# Minibinder designs against Immunity protein 51

An arginine in a loop near the N-terminus marks the binding site on the target, Immunity protein 51 of a polymorphic toxin system from Actinomycetes. Beside it lie hydrophobic strand residues bordered by acidic side chains.

Target sequence: MTDPSYKVGGVTDRSTYAPFVFFEYDHRPGTYCLMLSDDCMADTAPVFKECDREGDGGGWNGVARSSLESRSPDLAPLITLESEPNMFVALSEDPFALQTLARYLQEAFQTPPILRALINTASPAWFA

Starting binder: SEEELAKAKENFAELLKAKDAAEAREIYERLTAEELASTYEVVKADFNRLVDDEGVVTEASDKDIRTLGERLSLLMAVRAEKAAQ

Co-folded model of the target and the binder:
């Protein structure tokens, strides 16, 4: 039986979806976070710029929405995007939904043609 | 400057000790926009260091990552509230 007063291990996954970090909040158990800091965004910024977008947290919001709408639209309502320019943040109470998004984003991060396609097919409104 | 960095590290230490949003807000309300920005960068740097440290994967380092990630999220939320004032 778990004791909520203990500060022992929650879900933390810094490697499976690298460079994205997946973890569970300690202060709100059952809430999961997927993060990418701007230190990791430099590698993909040129791809975003080729598409006339900023490769910041807002840019990754657009890509996240694009990947969900094209591949798993039923998951989109389960995920909240709260990014700022220097940090991509996605939240969900459904870890499967967020891990699915994490796989999509890692694939795009690693594969410029995929990232370009996601940017170019996305609604411009998703990047605002 | 060395003075701005020292202040940012002090604010980081206080933020690490915040137990909830109310304590984080108290720290936030004392900071100027410049101090808040520099404090955020110190916290983010430490978060990135822990995430990138391939040789140190322990229960303690994983807990530290969650703690810093939560503090960054809370800082972002409180910063947005302050900017809306």
């Amino acid at each position: 039986m778990t004791d909520p007063s203990y500060k022992v291990g929650g879900v933390t996954d810094r490697s499976t979806y690298a460079p994205f970090v997946f973890f569970e909040y300690d202060h709100r158990p059952g809430t999961y976070c997927l993060m990418l800091s701007d230190d990791c965004m430099a590698d993909t910024a040129p791809v975003f710029k080729e598409c006339d977008r900023e490769g910041d947290g807002g840019g990754w919001n657009g890509v996240a929405r694009s990947s969900l709408e094209s591949r798993s639209p039923d998951l989109a309502p389960l995920i909240t995007l709260e990014s700022e320019p220097n940090m991509f943040v996605a939240l969900s109470e459904d870890p499967f939904a967020l891990q699915t998004l994490a796989r999509y984003l890692q694939e795009a991060f690693q594969t410029p043609p995929i990232l370009r396609a996601l940017i170019n097919t996305a609604s411009p409104a998703w990047f605002a | 400057s060395e003075e701005e960095l020292a202040k940012a590290k002090e604010n980081f230490a206080e933020l690490l000790k915040a137990k909830d949003a109310a304590e984080a807000r108290e720290i936030y309300e004392r900071l100027t926009a410049e101090e808040l920005a520099s404090t955020y960068e110190v916290v983010k740097a430490d978060f990135n260091r822990l995430v990138d440290d391939e040789g140190v994967v322990t229960e303690a380092s994983d807990k530290d990552i969650r703690t810093l990630g939560e503090r960054l999220s809370l800082l972002m939320a409180v910063r947005a509230e302050k900017a809306a004032q």

All structures and binding effects here are computed, not measured, and reflect a prediction model's judgement of the interface.

That arginine, target R14, meets the binder where helix 3 turns into helix 4. Helix 3 covers target V21 and M35 and reaches D38, D39 and N86. Helix 4 runs from target T12 past Y25, D26 and H27 to E84. The starting binder is the first running best, and edits carry forward only when a design outperforms the running best.

## Along binder helices 3 and 4

Design 1 combines S61→D and G69→I in helix 4, and predicted binding is reduced. Binder S61 originally hydrogen-bonds to target R14, while G69 just grazes target F23 and M35. The edited binder cannot be placed reliably. Isoleucine may crowd the strands where glycine lets the helix sit close, but either edit could be responsible.

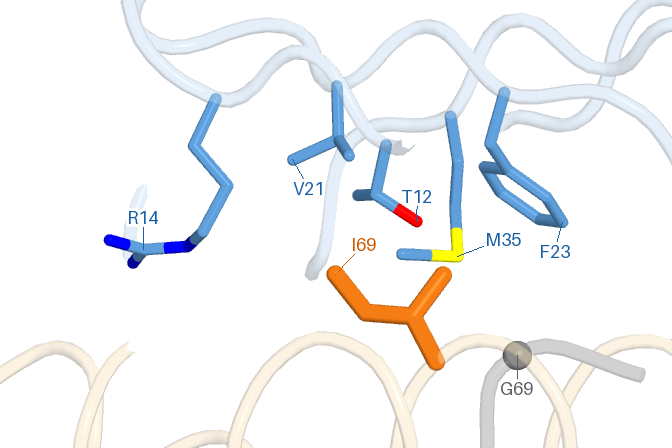
G69→I near target T12, R14, V21, F23 and M35, with the old side chain gray, the new one orange and target residues blue. Dashes in these pictures mark polar contacts in a single prediction; only those that persist from model to model count as bonds in the text.

Design 2 makes the edit E26→A in binder helix 2 and leaves predicted binding essentially unchanged. Neither side chain keeps a contact with the target, which probably explains why the charge matters little. The edit is not kept.

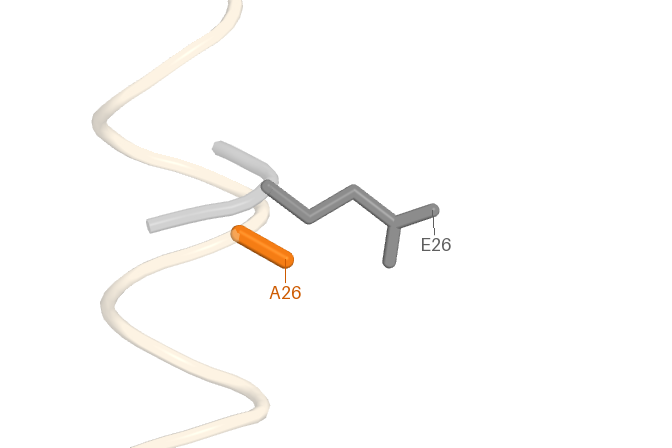
E26→A, with the old binder laid onto the new pose and no target residue near enough to draw.

With N48→L in helix 3, design 3 performs about the same in silico as the running best. The asparagine's hydrogen bonds to target S37 and D39 give way to leucine resting against S37. Elsewhere, binder F47 gains contact with target F23, and binder R71 hydrogen-bonds to target H27. These gains may offset the loss, and N48 stays.

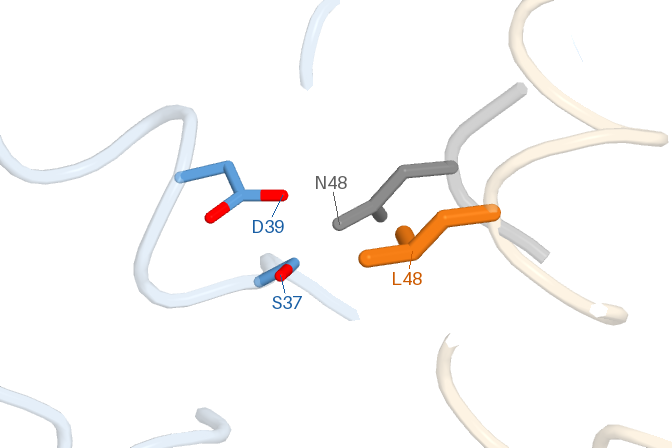
N48→L beside target S37 and D39.

Design 4 pairs L50→W with R66→I and is predicted to bind more weakly. In the running best, binder L50 hydrogen-bonds through its backbone to target R14. Binder R66 lies against target F23, hydrogen-bonds to T12 and the G10 backbone, and forms a salt bridge with D26. Isoleucine cannot supply those polar contacts, a plausible cause, although the new complex is uncertain and the tryptophan may contribute.

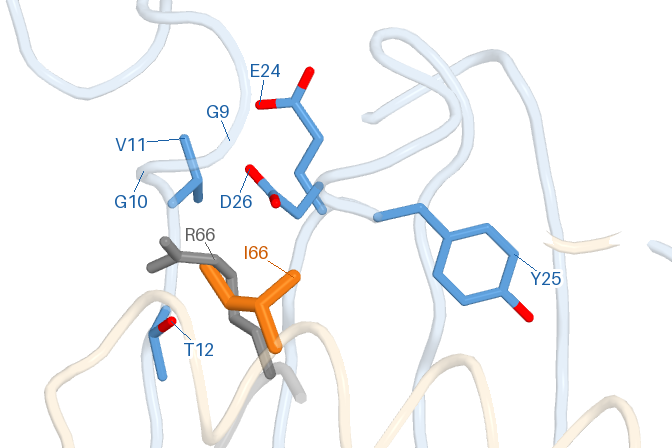
R66→I among target G9 to T12 and E24 to D26.

Design 5, carrying N48→E and S73→R, underperforms in silico. The original binder residues both make hydrogen bonds, N48 to target S37 and D39, and S73 to target Y25. No dependable arrangement emerges for their replacements. Glutamate may be repelled by the target's aspartates, or arginine may be too large for the serine's place.

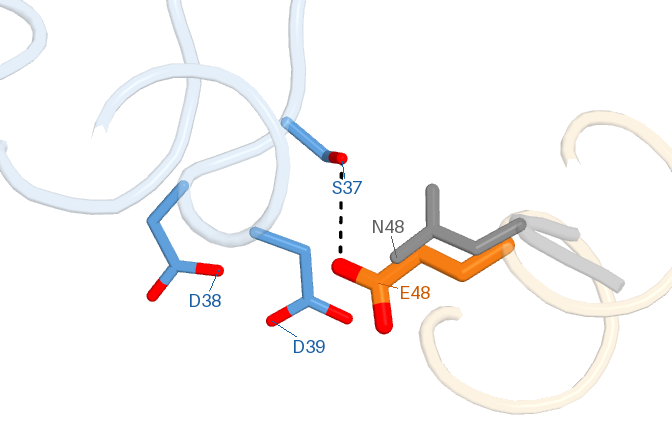
N48→E next to target S37, D38 and D39.

Y40→V and D62→T come together in design 6, and predicted affinity decreases. Binder Y40 in helix 3 normally hydrogen-bonds to target N86, while D62 in helix 4 leans on target T12 and pairs its charge with R14. Valine has less reach and threonine no charge, so both are suspects, but the model is too unsure of the complex to show new contacts.

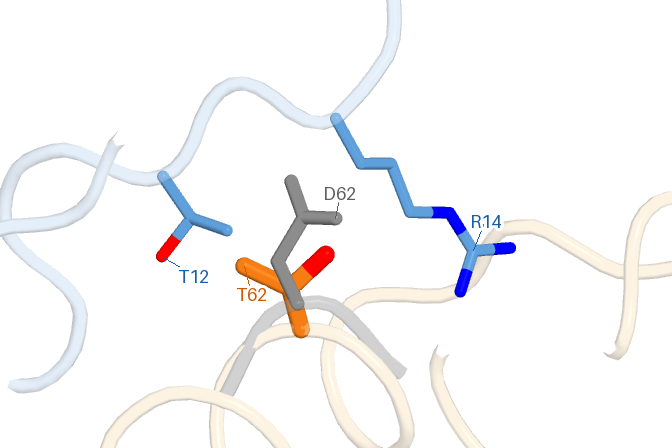
D62→T beside target T12 and R14.

In design 7, with D62→S and G69→E, the modelled interface deteriorates. Serine cannot keep the salt bridge to target R14, and glutamate would put bulk and charge near hydrophobic target F23 and M35. Both explanations are inferences, since the binder finds no well-defined position.

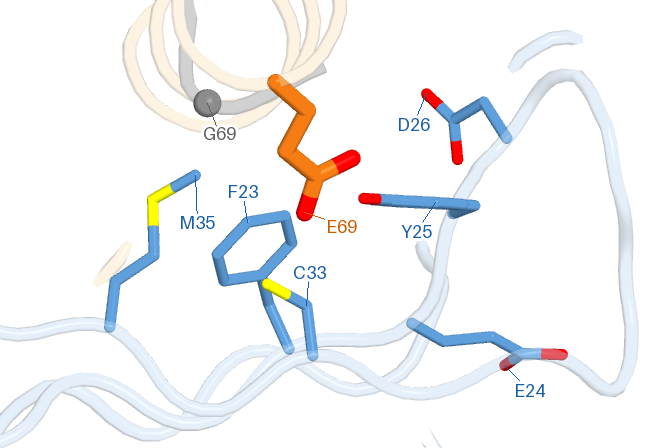
G69→E laid onto the earlier design's pose, near target F23 to D26, C33 and M35.

## The target loops around H27 and E82

Design 8 introduces A21→P in helix 2 and A80→R in helix 4, and predicted binding is greatly improved. Neither alanine has a lasting target contact. The proline now sits against target H27, and the arginine forms salt bridges with target E82 and E84. Binder Y40 also gains contact with target M87. A long, positive side chain seems well suited to this acidic loop, though the credit cannot be divided between the edits. Both carry forward into the new running best.

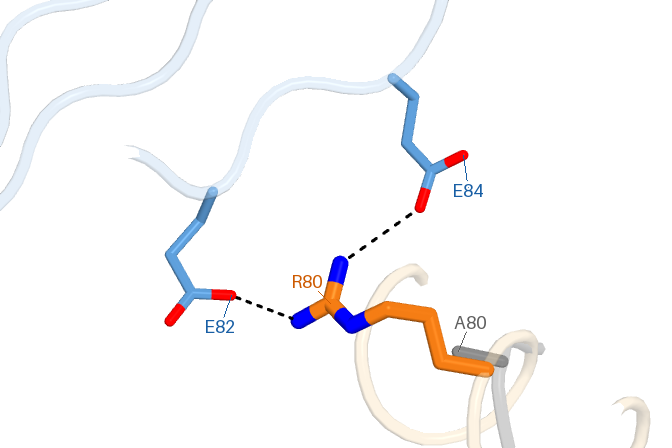
A80→R with target E82 and E84.

Design 9 adds D20→H and K63→V, and predicted affinity decreases sharply. Binder loop position 20 merely trades a faint contact with target H27 for one with target D3. In helix 4, valine gives up the lysine's salt bridge to target D26. Binder S61 and D62 also lose their polar links to target R14, and binder Y40 parts from target M87. A loosened start of helix 4 may explain the result.

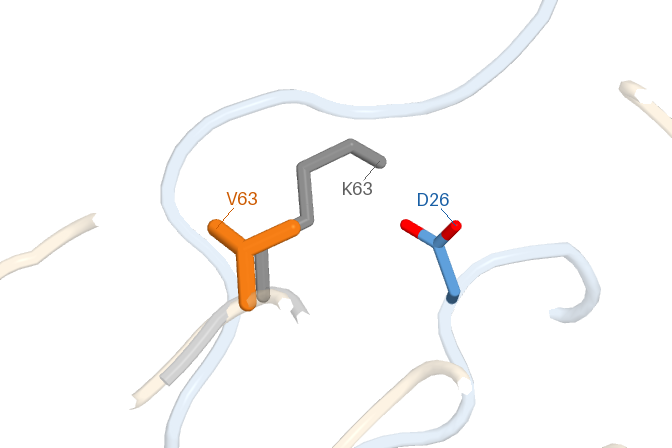
K63→V near target D26.

With E41→L and R66→K, design 10 is predicted to bind far more weakly. Binder E41 in helix 3 only brushes target N86, whereas R66 engages target G9, G10, T12, F23 and D26. Lysine keeps the charge but lacks arginine's flat, multiply hydrogen-bonding tip. Charge alone may therefore be insufficient here, although the complex is not modelled convincingly and E41→L cannot be ruled out.

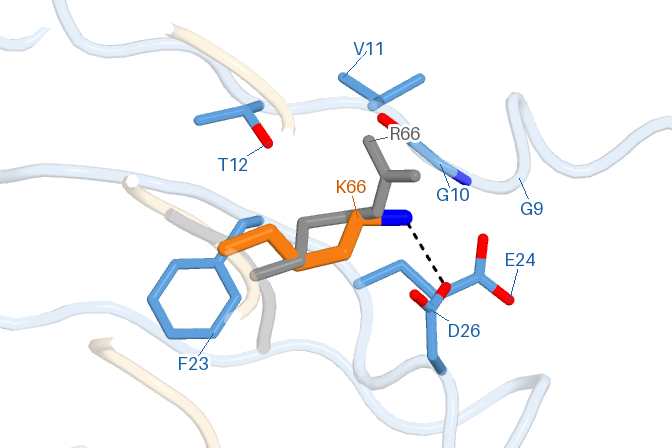
R66→K among target G9 to T12, F23, E24 and D26.

Design 11 makes the single edit P21→L, and predicted binding is reduced. Leucine still touches target H27 and reaches R28, whose backbone gains a hydrogen bond from binder E70. However, binder R66 loses packing against target T12 and D26, as does binder Y40 against target M87. The compact, rigid proline may seat the rest of the binder better, and it stays.

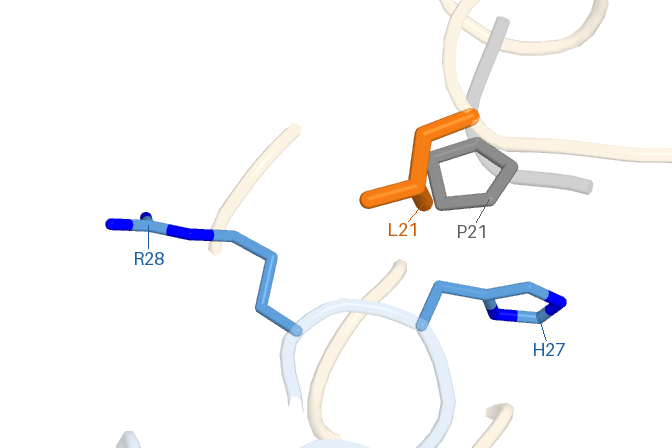
P21→L beside target H27 and R28.

Design 12 places T67→H and E70→W in helix 4, and the modelled interface deteriorates markedly. Binder position 67 skims target D26 either way. Tryptophan retains the glutamate's packing with target Y25 and H27, but not its hydrogen bonds to H27 and the D26–H27 backbone. The salt bridge from binder K63 to target D26 also disappears. These polar losses seem to outweigh a new contact between binder E59 and target Y6.

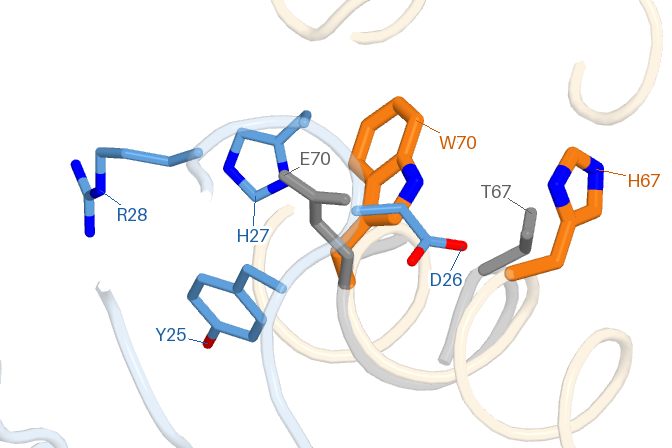
E70→W and T67→H along target Y25, D26, H27 and R28.

## The flanks at target R14 and M87

Design 13 combines D62→Y with G69→Y and underperforms by a wide margin in silico. One tyrosine replaces the charged partner of target R14, and the other puts a large ring where glycine approaches target F23 and M35. No trustworthy placement results, so lost charge pairing and crowding both remain possible causes.

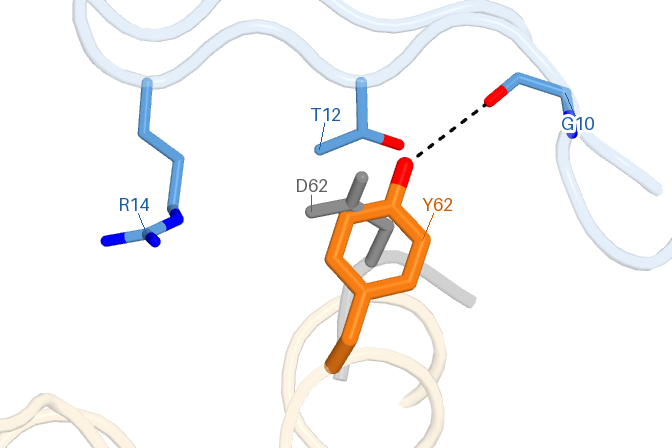
D62→Y near target G10, T12 and R14.

Design 14 has only Y40→F, and predicted affinity increases greatly. Both rings lie against target N86 and M87, and by this stage the tyrosine no longer makes its original hydrogen bond to N86. With phenylalanine, binder L72 also contacts target M87. Removing the hydroxyl may allow a snugger hydrophobic cluster, though this small change in contacts hardly explains the size of the gain. F40 joins the running best.

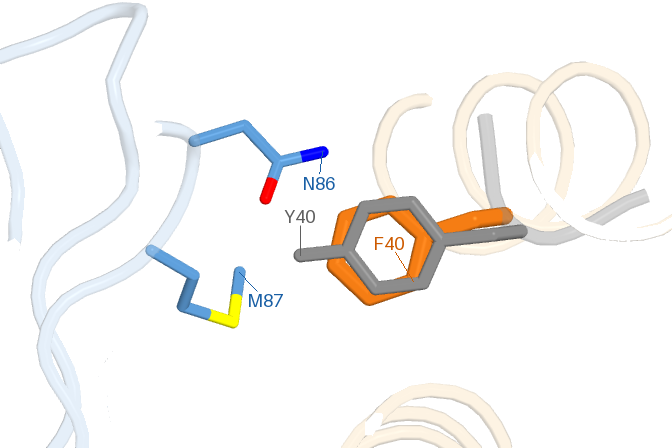
Y40→F against target N86 and M87.

Design 15 takes D62→Y alone and is predicted to bind much more weakly. The aspartate's contacts with target T12 and R14 vanish, and tyrosine establishes none in return. Binder V57 and S61 also release target R14, and binder K63 loses its salt bridge to target D26. This isolates the cost of the edit and suggests that the small acidic residue organizes its neighbours.

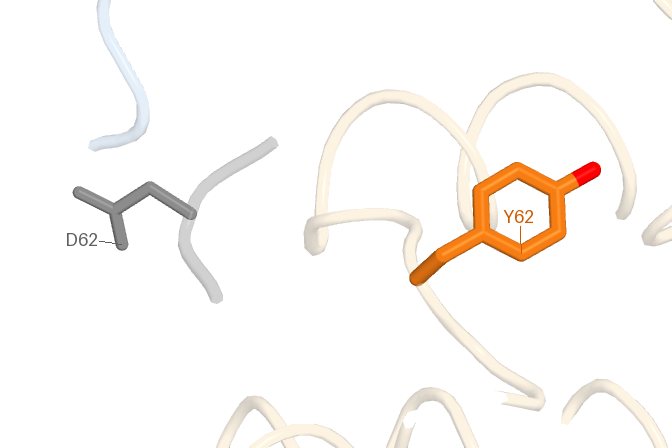
D62→Y, with the old binder laid onto the new pose and no target residue within drawing range.

Design 16 brings V43→I in helix 3 and V56→N in the following loop, and predicted binding is improved. Neither valine holds a target contact, nor does the isoleucine. The asparagine only grazes target R14, and binder M76 loses contact with target M87, so the contacts do not explain the gain. Both edits carry forward.

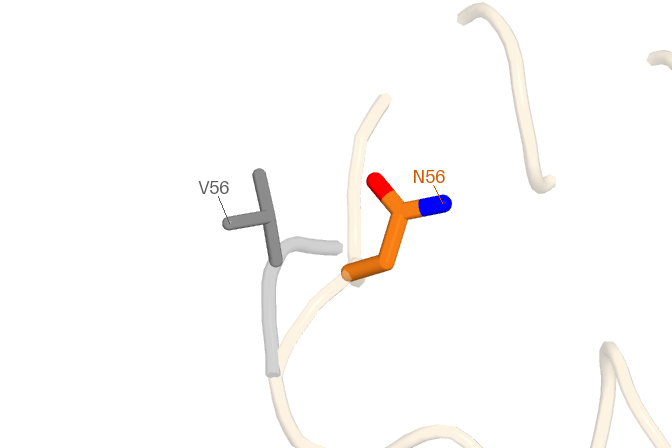
V56→N, with no target residue close enough to draw.

## The whole interface

Design 16 is the best overall and far outperforms the starting binder in silico. It carries A21→P, Y40→F, V43→I, V56→N and A80→R.

Final binder: SEEELAKAKENFAELLKAKDPAEAREIYERLTAEELASTFEVIKADFNRLVDDEGNVTEASDKDIRTLGERLSLLMAVRREKAAQ

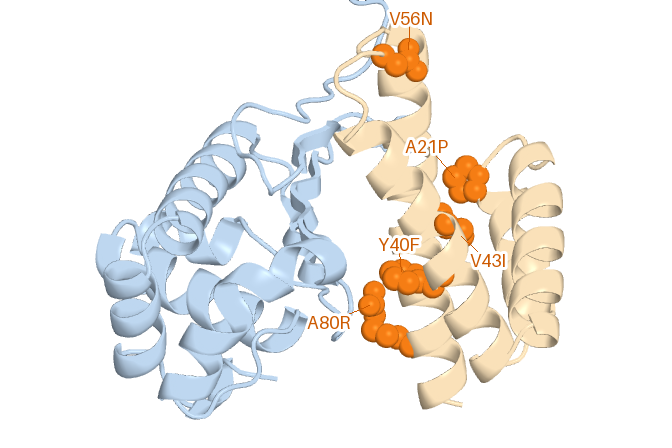
The final complex, with the target pale blue, the binder pale orange and side chains that differ from the start as orange spheres.

The predictions favor a binder with a hydrophobic centre and closely matched polar edges. Binder F47 and V51 cover the strand surface around target V21, while F40 and L72 meet target M87, with phenylalanine preferred to tyrosine at 40. Target R14 is best served by a small acidic residue at binder 62, supported by S61. Target D26 pairs with binder K63 and R66, and target H27 with the hydrogen-bonding E70 and compact P21 of the binder. Arginine at binder 80, favored together with that proline, complements target E82 and E84.

The predictions disfavor tyrosine at binder 62 and leucine in place of P21. Less certainly, because those edits come in pairs, they also argue against enlarging binder G69 or S73, placing an acid at binder 48, or replacing K63, R66 or E70, even with a substitute as similar as lysine for arginine.